Designing a minibinder against dTTP/UTP pyrophosphatase

The target is dTTP/UTP pyrophosphatase from the Bacteroidota/Chlorobiota group.

Target sequence: MLSHIQKYDILLASNSPRRRELLSGLGIEYQVTALPNIDESYPETLQGEEIPQYIATVKAEAYKPEMSDKTLLITADTIVWLNGKVFGKPKDKDDAKNMLRTLSGNIHTVITGVCITTQEKQISFAVSTDVSFATLDEEEIDFYVENYAPLDKAGAYGIQEWIGFVGVNGINGSYFNVMGLPIHRLYQELKHF

Starting binder sequence: MSPLWQRHFELSQELLSLFENFFQQVLAGEATPEDFRAYEARRRDLERQIDEVFEAYQEEQRQ

Structure prediction before any mutation:
């Protein structure tokens, strides 16, 4: 499966351990890289799925100097989206708690943009998953943030952690997309690449 | 394919199955606090093994 892309040296451009774990589930061999200080700003006119799709593409452009003619580069970006507002990675634990207070009792959308780039071809897409949070009290928010330190995660949470056990009423979409990589959609795009 | 990469893949598949199975149990209202403790212990153990194998694989690739 996916034998036609195994001719490439596949490169995952991400620091996320979760994305590495998810990509490994596809059974393809790859290497990882991460450039520091990539500018992830985006035009304020973008909304929803446009945002992480754009950022994934901007990341791809930053990595092009590291590509050869045999490289297949995968870049991704994940945002949490609620009422027109982007929730990225929290700046510190207080910011994480504030994000969780805002998400508490609401249905938010987790959106992951992915860009696949070779010397000859570039495609991008975004996948959205709705996540319904229960009402979280202050003790629950404090416990989760202090014990899990979710500073590397958009929206200040990982669904695979304690908050997914006690605080998520349901999802509409892909569990793995919420973790940071829409592996079903990515597999389909690689299959037809 | 390196044997280390094959092991990394097998562990990763087990981890992804663990995530899905436990989350479905939660949504069905069937997960207990004991189930979560077992799930979290297994998740951390798998993550540790995956990290160790991946580091070994990266070291192999440098040689």
């Amino acid at each position: 499966m996916l034998s036609h892309i195994q001719k490439y040296d596949i490169l995952l451009a991400s620091n996320s351990p979760r994305r590495r774990e998810l990509l490994s589930g596809l059974g393809i061999e790859y290497q990882v890289t991460a450039l520091p200080n990539i500018d992830e700003s985006y035009p304020e006119t973008l909304q929803g799925e446009e945002i992480p799709q754009y950022i994934a593409t901007v990341k791809a452009e930053a990595y092009k100097p590291e590509m050869s003619d045999k490289t297949l580069l995968i870049t991704a970006d994940t945002i949490v989206w609620l009422n027109g507002k982007v929730f990225g990675k929290p700046k510190d634990k207080d910011d994480a708690k504030n994000m969780l207070r805002t998400l508490s009792g609401n249905i938010h959308t987790v959106i992951t943009g992915v860009c696949i780039t070779t010397q000859e071809k570039q495609i991008s897409f975004a996948v959205s998953t709705d996540v319904s949070f229960a009402t979280l009290d202050e003790e629950e928010i404090d416990f989760y943030v202090e014990n899990y330190a979710p500073l590397d995660k958009a929206g200040a949470y990982g669904i695979q952690e304690w908050i997914g056990f006690v605080g998520v009423n349901g999802i509409n979409g892909s569990y793995f997309n919420v973790m940071g990589l829409p592996i079903h959609r990515l597999y389909q795009e690689l299959k037809h690449f | 394919m390196s044997p280390l990469w094959q092991r990394h893949f097998e562990l990763s598949q087990e981890l992804l199955s663990l995530f899905e199975n436990f989350f479905q149990q939660v949504l069905a209202g069937e997960a207990t606090p004991e189930d979560f403790r077992a799930y979290e212990a297994r998740r951390r153990d798998l993550e540790r093994q995956i990290d160790e194998v991946f580091e070994a694989y990266q070291e192999e690739q440098r040689q």

All structures and binding outcomes here are computational predictions, and none has been measured.

1. Does W5F+R43Q make a better, worse or equivalent binder compared with the starting design? Result: Worse, by prediction, so the start remains the current lead. On binder helix 1, the smaller F5 ring still lies against target I28, E29 and Y30. On helix 2, Q43 loses the contact that the longer arginine makes with target Q160. That loss may contribute, but the round does not separate the changes.

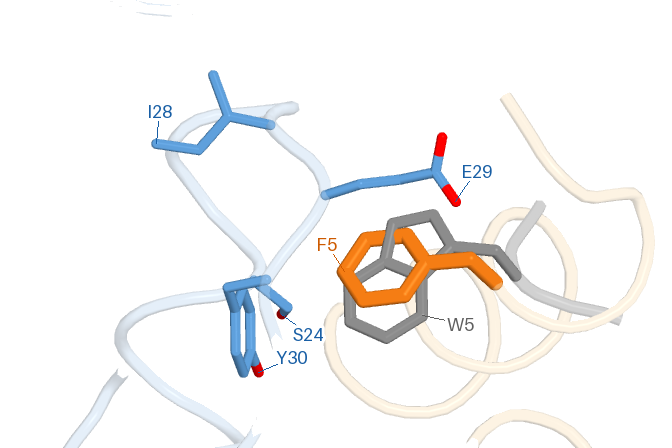
W5F beside target I28, E29 and Y30, with the old side chain gray, the new one orange and target residues blue. Here and below, any dashes link polar atoms that lie close in one sampled model; the text counts only contacts that most of the models share.

2. Is it true, as a colleague thinks, that L27F+F36W+R43M binds more poorly than the current lead? Result: Yes, far more poorly, the prediction says. In the lead, helix 1's L27 grazes target V168, N169 and G170, while helix 2 sets F36 against target E161, W162 and F165, and R43 against target Q160. The variant cannot be placed reliably, so crowding by the larger rings is only a guess.

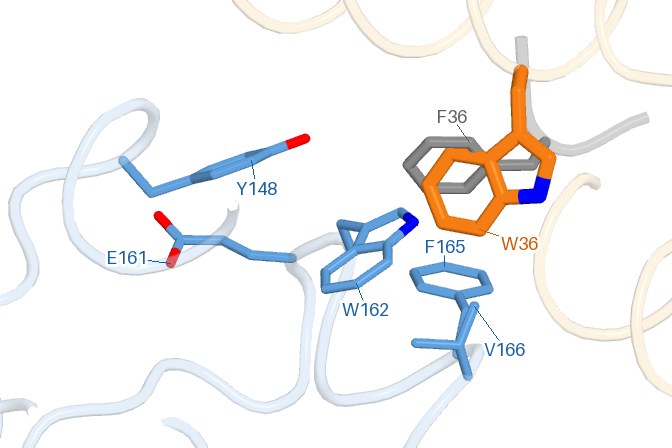
F36W with target E161, W162 and F165.

3. Relative to the current lead, is W5F+F9R+T32S tighter or looser? Result: Much looser, as modelled. Binder F5 keeps the tryptophan's partners. Along helix 1, F9 covers target G25 and G27, where the absence of side chains lets a flat ring approach the backbone; R9 meets target S24 instead. In the binder's loop, S32 loses a faint contact with target F165. Uncovering the glycines may be part of the cost.

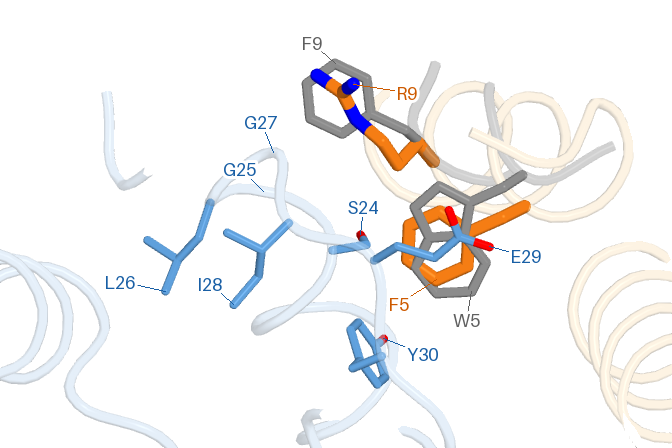
W5F and F9R along the target stretch from S24 to Y30.

4. Is E40P+R44D worth making? Result: Probably not; binding is predicted to fall steeply. In the lead's helix 2, E40 hydrogen-bonds to target Y148 and rests against it, while R44 only brushes it. Proline cannot make that side-chain bond and tends to disrupt a helix, and aspartate reverses the charge at 44. Either could matter, but no dependable complex emerges to show how.

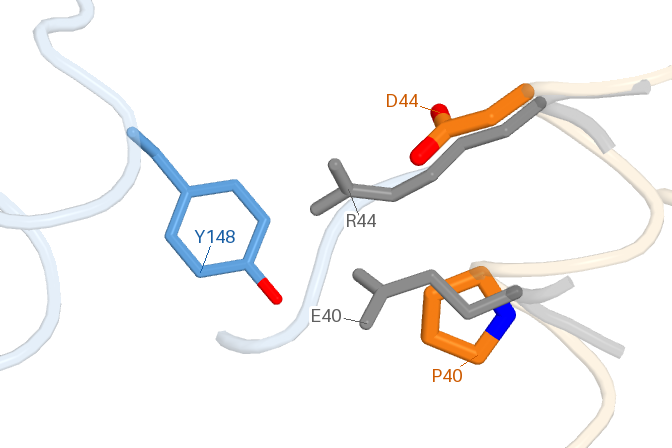
E40P+R44D near target Y148, with the variant overlaid on the earlier design's pose.

5. Does Q13L+P33Y+F54W show enhanced affinity over the current lead? Result: Yes, predicted affinity rises, and this becomes the current lead. On helix 2, W54 keeps target R20 and V32 and extends to Y30, while Y33, like the proline, hardly meets target F165. On helix 1, L13 settles onto target G25, which glutamine only skims. Broader nonpolar coverage plausibly helps, though no single change can claim the gain.

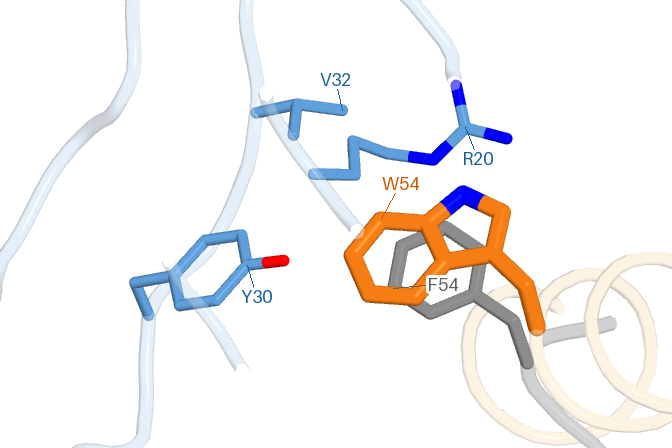
F54W with target R20, Y30 and V32.

6. How does L16F+F22M+Y39K rate against the current lead: better, worse or equivalent? Result: Far worse, as computed. The lead's helix 1 places L16 against target L22 and F176, and F22 against target F165. Its helix 2 residue Y39 hydrogen-bonds to the backbone of target Q160. Side-chain shape changes at each site, but the variant's placement is too uncertain to identify the cause.

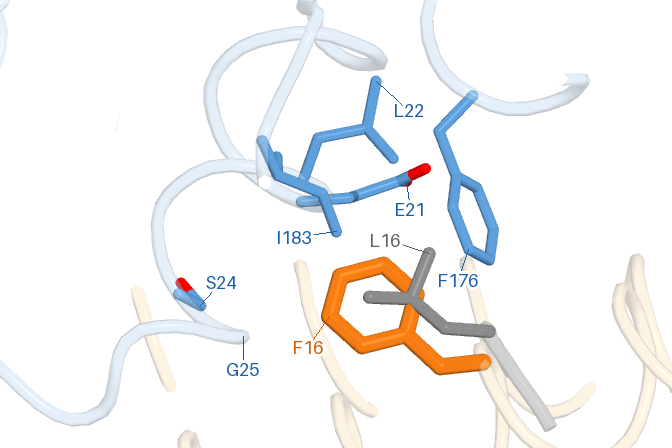
L16F among target E21, L22, G25 and F176.

7. Would you agree with a colleague that L13R+F36Y+Y39F weakens the current lead's binding? Result: Yes, a large drop is predicted. On helix 1, R13 still touches target G25. On helix 2, Y36 gains a hydrogen bond to target Y148, but F39 lacks the hydroxyl that bonds to the backbone of target Q160. One reading is that the lost bond matters more than the new one.

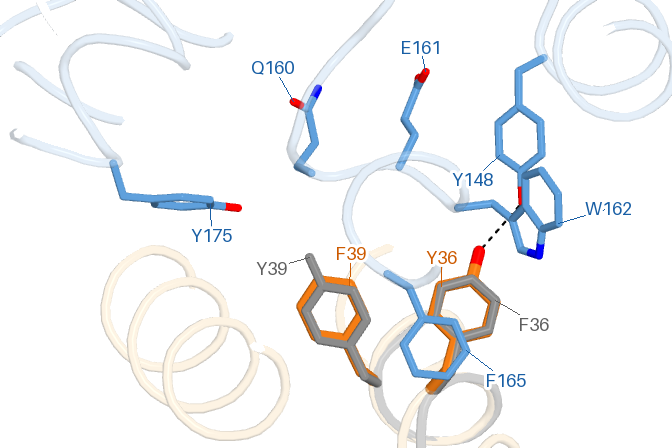
F36Y and Y39F with target Y148, Q160, W162 and F165.

8. Is F23Y+Y39F+E40F a tighter or looser binder than the current lead? Result: Far looser, by prediction. On the lead's helix 1, F23 nestles among target I159, V168, I171 and Y175, a largely nonpolar patch that may not welcome a hydroxyl. The phenylalanines on helix 2 remove the groups that bond to target Q160 and Y148. Without a trustworthy model of the variant's complex, these explanations stay tentative.

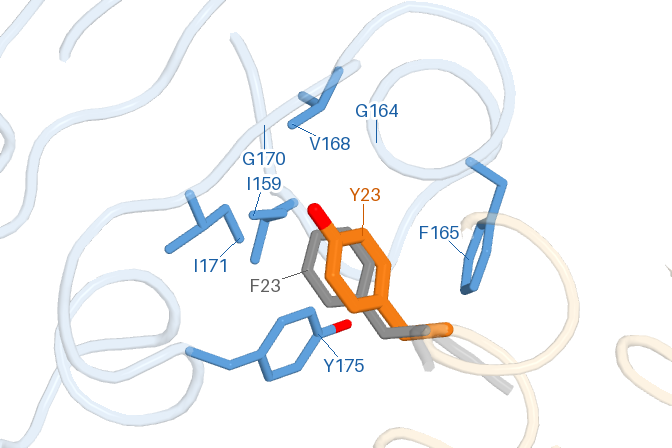
F23Y among target I159, V168, I171 and Y175.

9. What about W5L+L15R+F23V: is it worth it? Result: Probably not; much weaker binding is expected. In the lead's helix 1, W5 contacts target I28 and E29, L15 meets target E21, and F23 occupies the nonpolar patch. Arginine might in principle pair with target E21, but the variant finds no reliable bound position. Trading aromatic rings for smaller side chains may sacrifice too much packing.

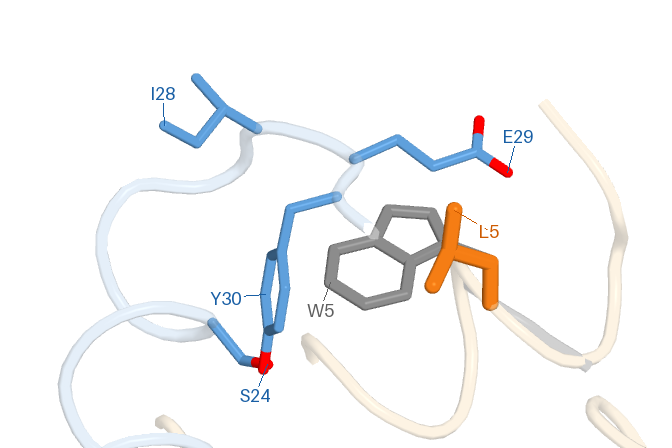
W5L near target I28, E29 and Y30, with the variant overlaid on the earlier design's pose.

10. Does W5F+F19M enhance affinity over the current lead? Result: Yes, computed affinity improves, and both changes enter the current lead. On helix 1, F5 reaches target Y30 as well as I28 and E29. M19 retains target Q160, Y175 and M179, perhaps fitting them better through its flexibility. Binder S2 and R43 also gain hydrogen bonds, to target E29 and Q160 respectively. Since W5F also appears in losing rounds 1 and 3, its own value is unclear.

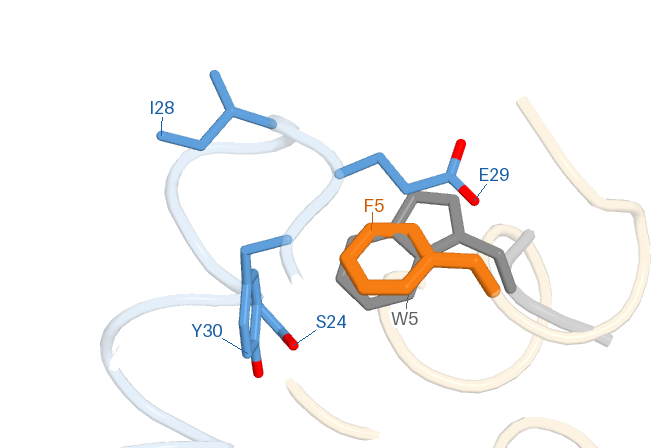
W5F with target S24, I28, E29 and Y30.

11. Is F5W+M19K+W54F better than, worse than or equivalent to the current lead? Result: Much worse, the prediction says. On helix 1, K19 forms a salt bridge with target E21 but brings charge beside target Y175 and M179, where shedding water may be costly. The reversions also give up contacts: W5 loses target I28, and helix 2's F54 loses target Y30.

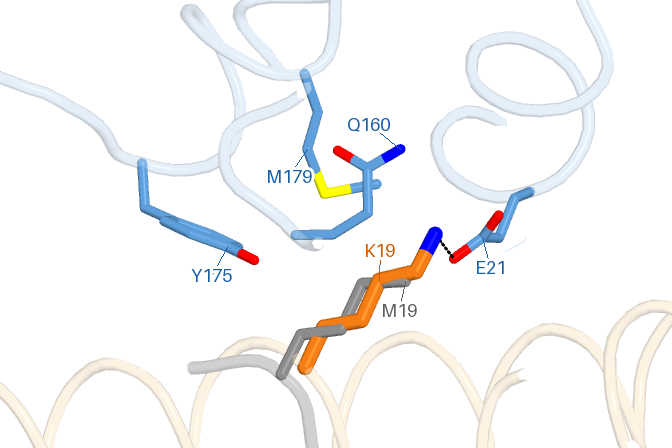
M19K with target E21, Q160, Y175 and M179.

12. A colleague suspects that L16V+A31V+W54F binds more poorly than the current lead; is that so? Result: Yes, and by a wide predicted margin. On helix 1, the shorter V16 keeps target L22 and F176 but misses M179, and binder L13 leaves target G25. The loop's V31 and helix 2's F54 keep their partners. These modest shifts do not fully explain the drop; valine's poor helix-forming tendency may contribute.

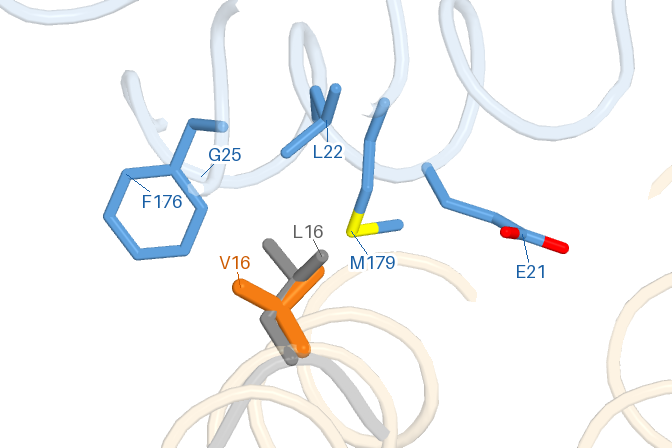
L16V with target L22, F176 and M179.

13. Compared with the current lead, does L16K+R44N bind more tightly or more loosely? Result: More loosely, as modelled. On helix 1, K16 holds on to target F176 but loses L22 and M179, suggesting that a charged tip suits this oily surface less well than leucine does. On helix 2, N44 gives up only a glancing contact with target Y148.

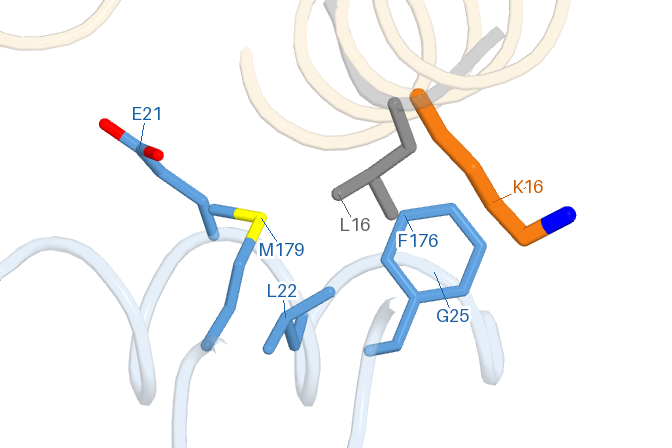
L16K with target L22, F176 and M179.

14. Would F9R+M19E be worthwhile? Result: Probably not; predicted binding falls below the current lead's. On helix 1, R9 hydrogen-bonds to the backbone of target S24 but leaves G25. Binder E19 forms a salt bridge with target R18 while losing Y175 and M179. The new polar links apparently fail to repay the lost nonpolar packing.

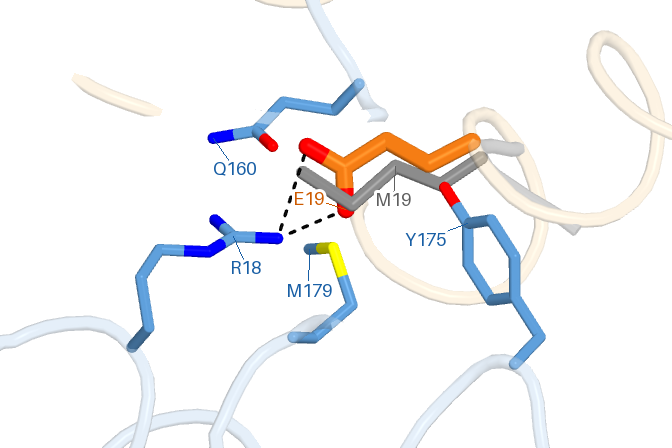
M19E with target R18, Q160, Y175 and M179.

15. Does S2Y+Y39T+D51Y show greater affinity than the current lead? Result: No, predicted affinity is greatly diminished. Near the binder's N-terminus, Y2 leans on target E29 in place of a backbone hydrogen bond. On helix 2, the short T39 loses the bond to target Q160, as does the unchanged R43, and neutral Y51 forfeits the salt bridge with target R20. These polar losses may add up.

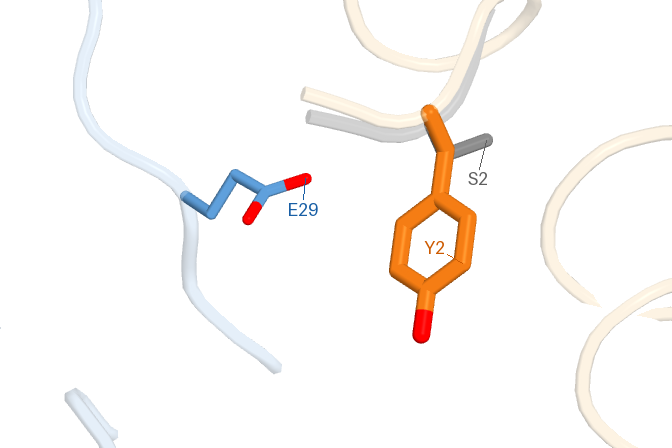
S2Y beside target E29.

The best design by prediction comes from round 10 and carries W5F+Q13L+F19M+P33Y+F54W.

Final binder sequence: MSPLFQRHFELSLELLSLMENFFQQVLAGEATYEDFRAYEARRRDLERQIDEVWEAYQEEQRQ

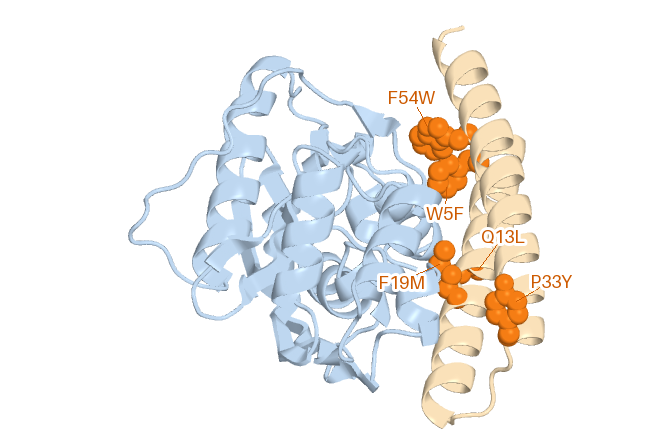
The whole final complex, with the target pale blue, the binder pale orange and side chains that differ from the start as orange spheres.

The predictions favor a largely nonpolar face on binder helix 1: L16 against target L22, F176 and M179; methionine at 19 against target Q160, Y175 and M179; and F23 in the patch around target V168 and I171. They also favor an aromatic ring at binder position 5 near target I28 to Y30, F9 and L13 over the target's G25 region, and a broad W54 across target R20, Y30 and V32. Binder F22, V26, A31 and F36 supply nonpolar packing around target F165.

On helix 2, the favored designs keep their polar links: Y39 and R43 to the backbone of target Q160, E40 to target Y148, and D51 to target R20. The predictions argue against charge at binder positions 9, 16 and 19, reshaping L16 or F23, replacing Y39, and putting proline within helix 2, even where a variant gains a hydrogen bond or salt bridge. Every round combines changes, so each of these preferences remains an inference.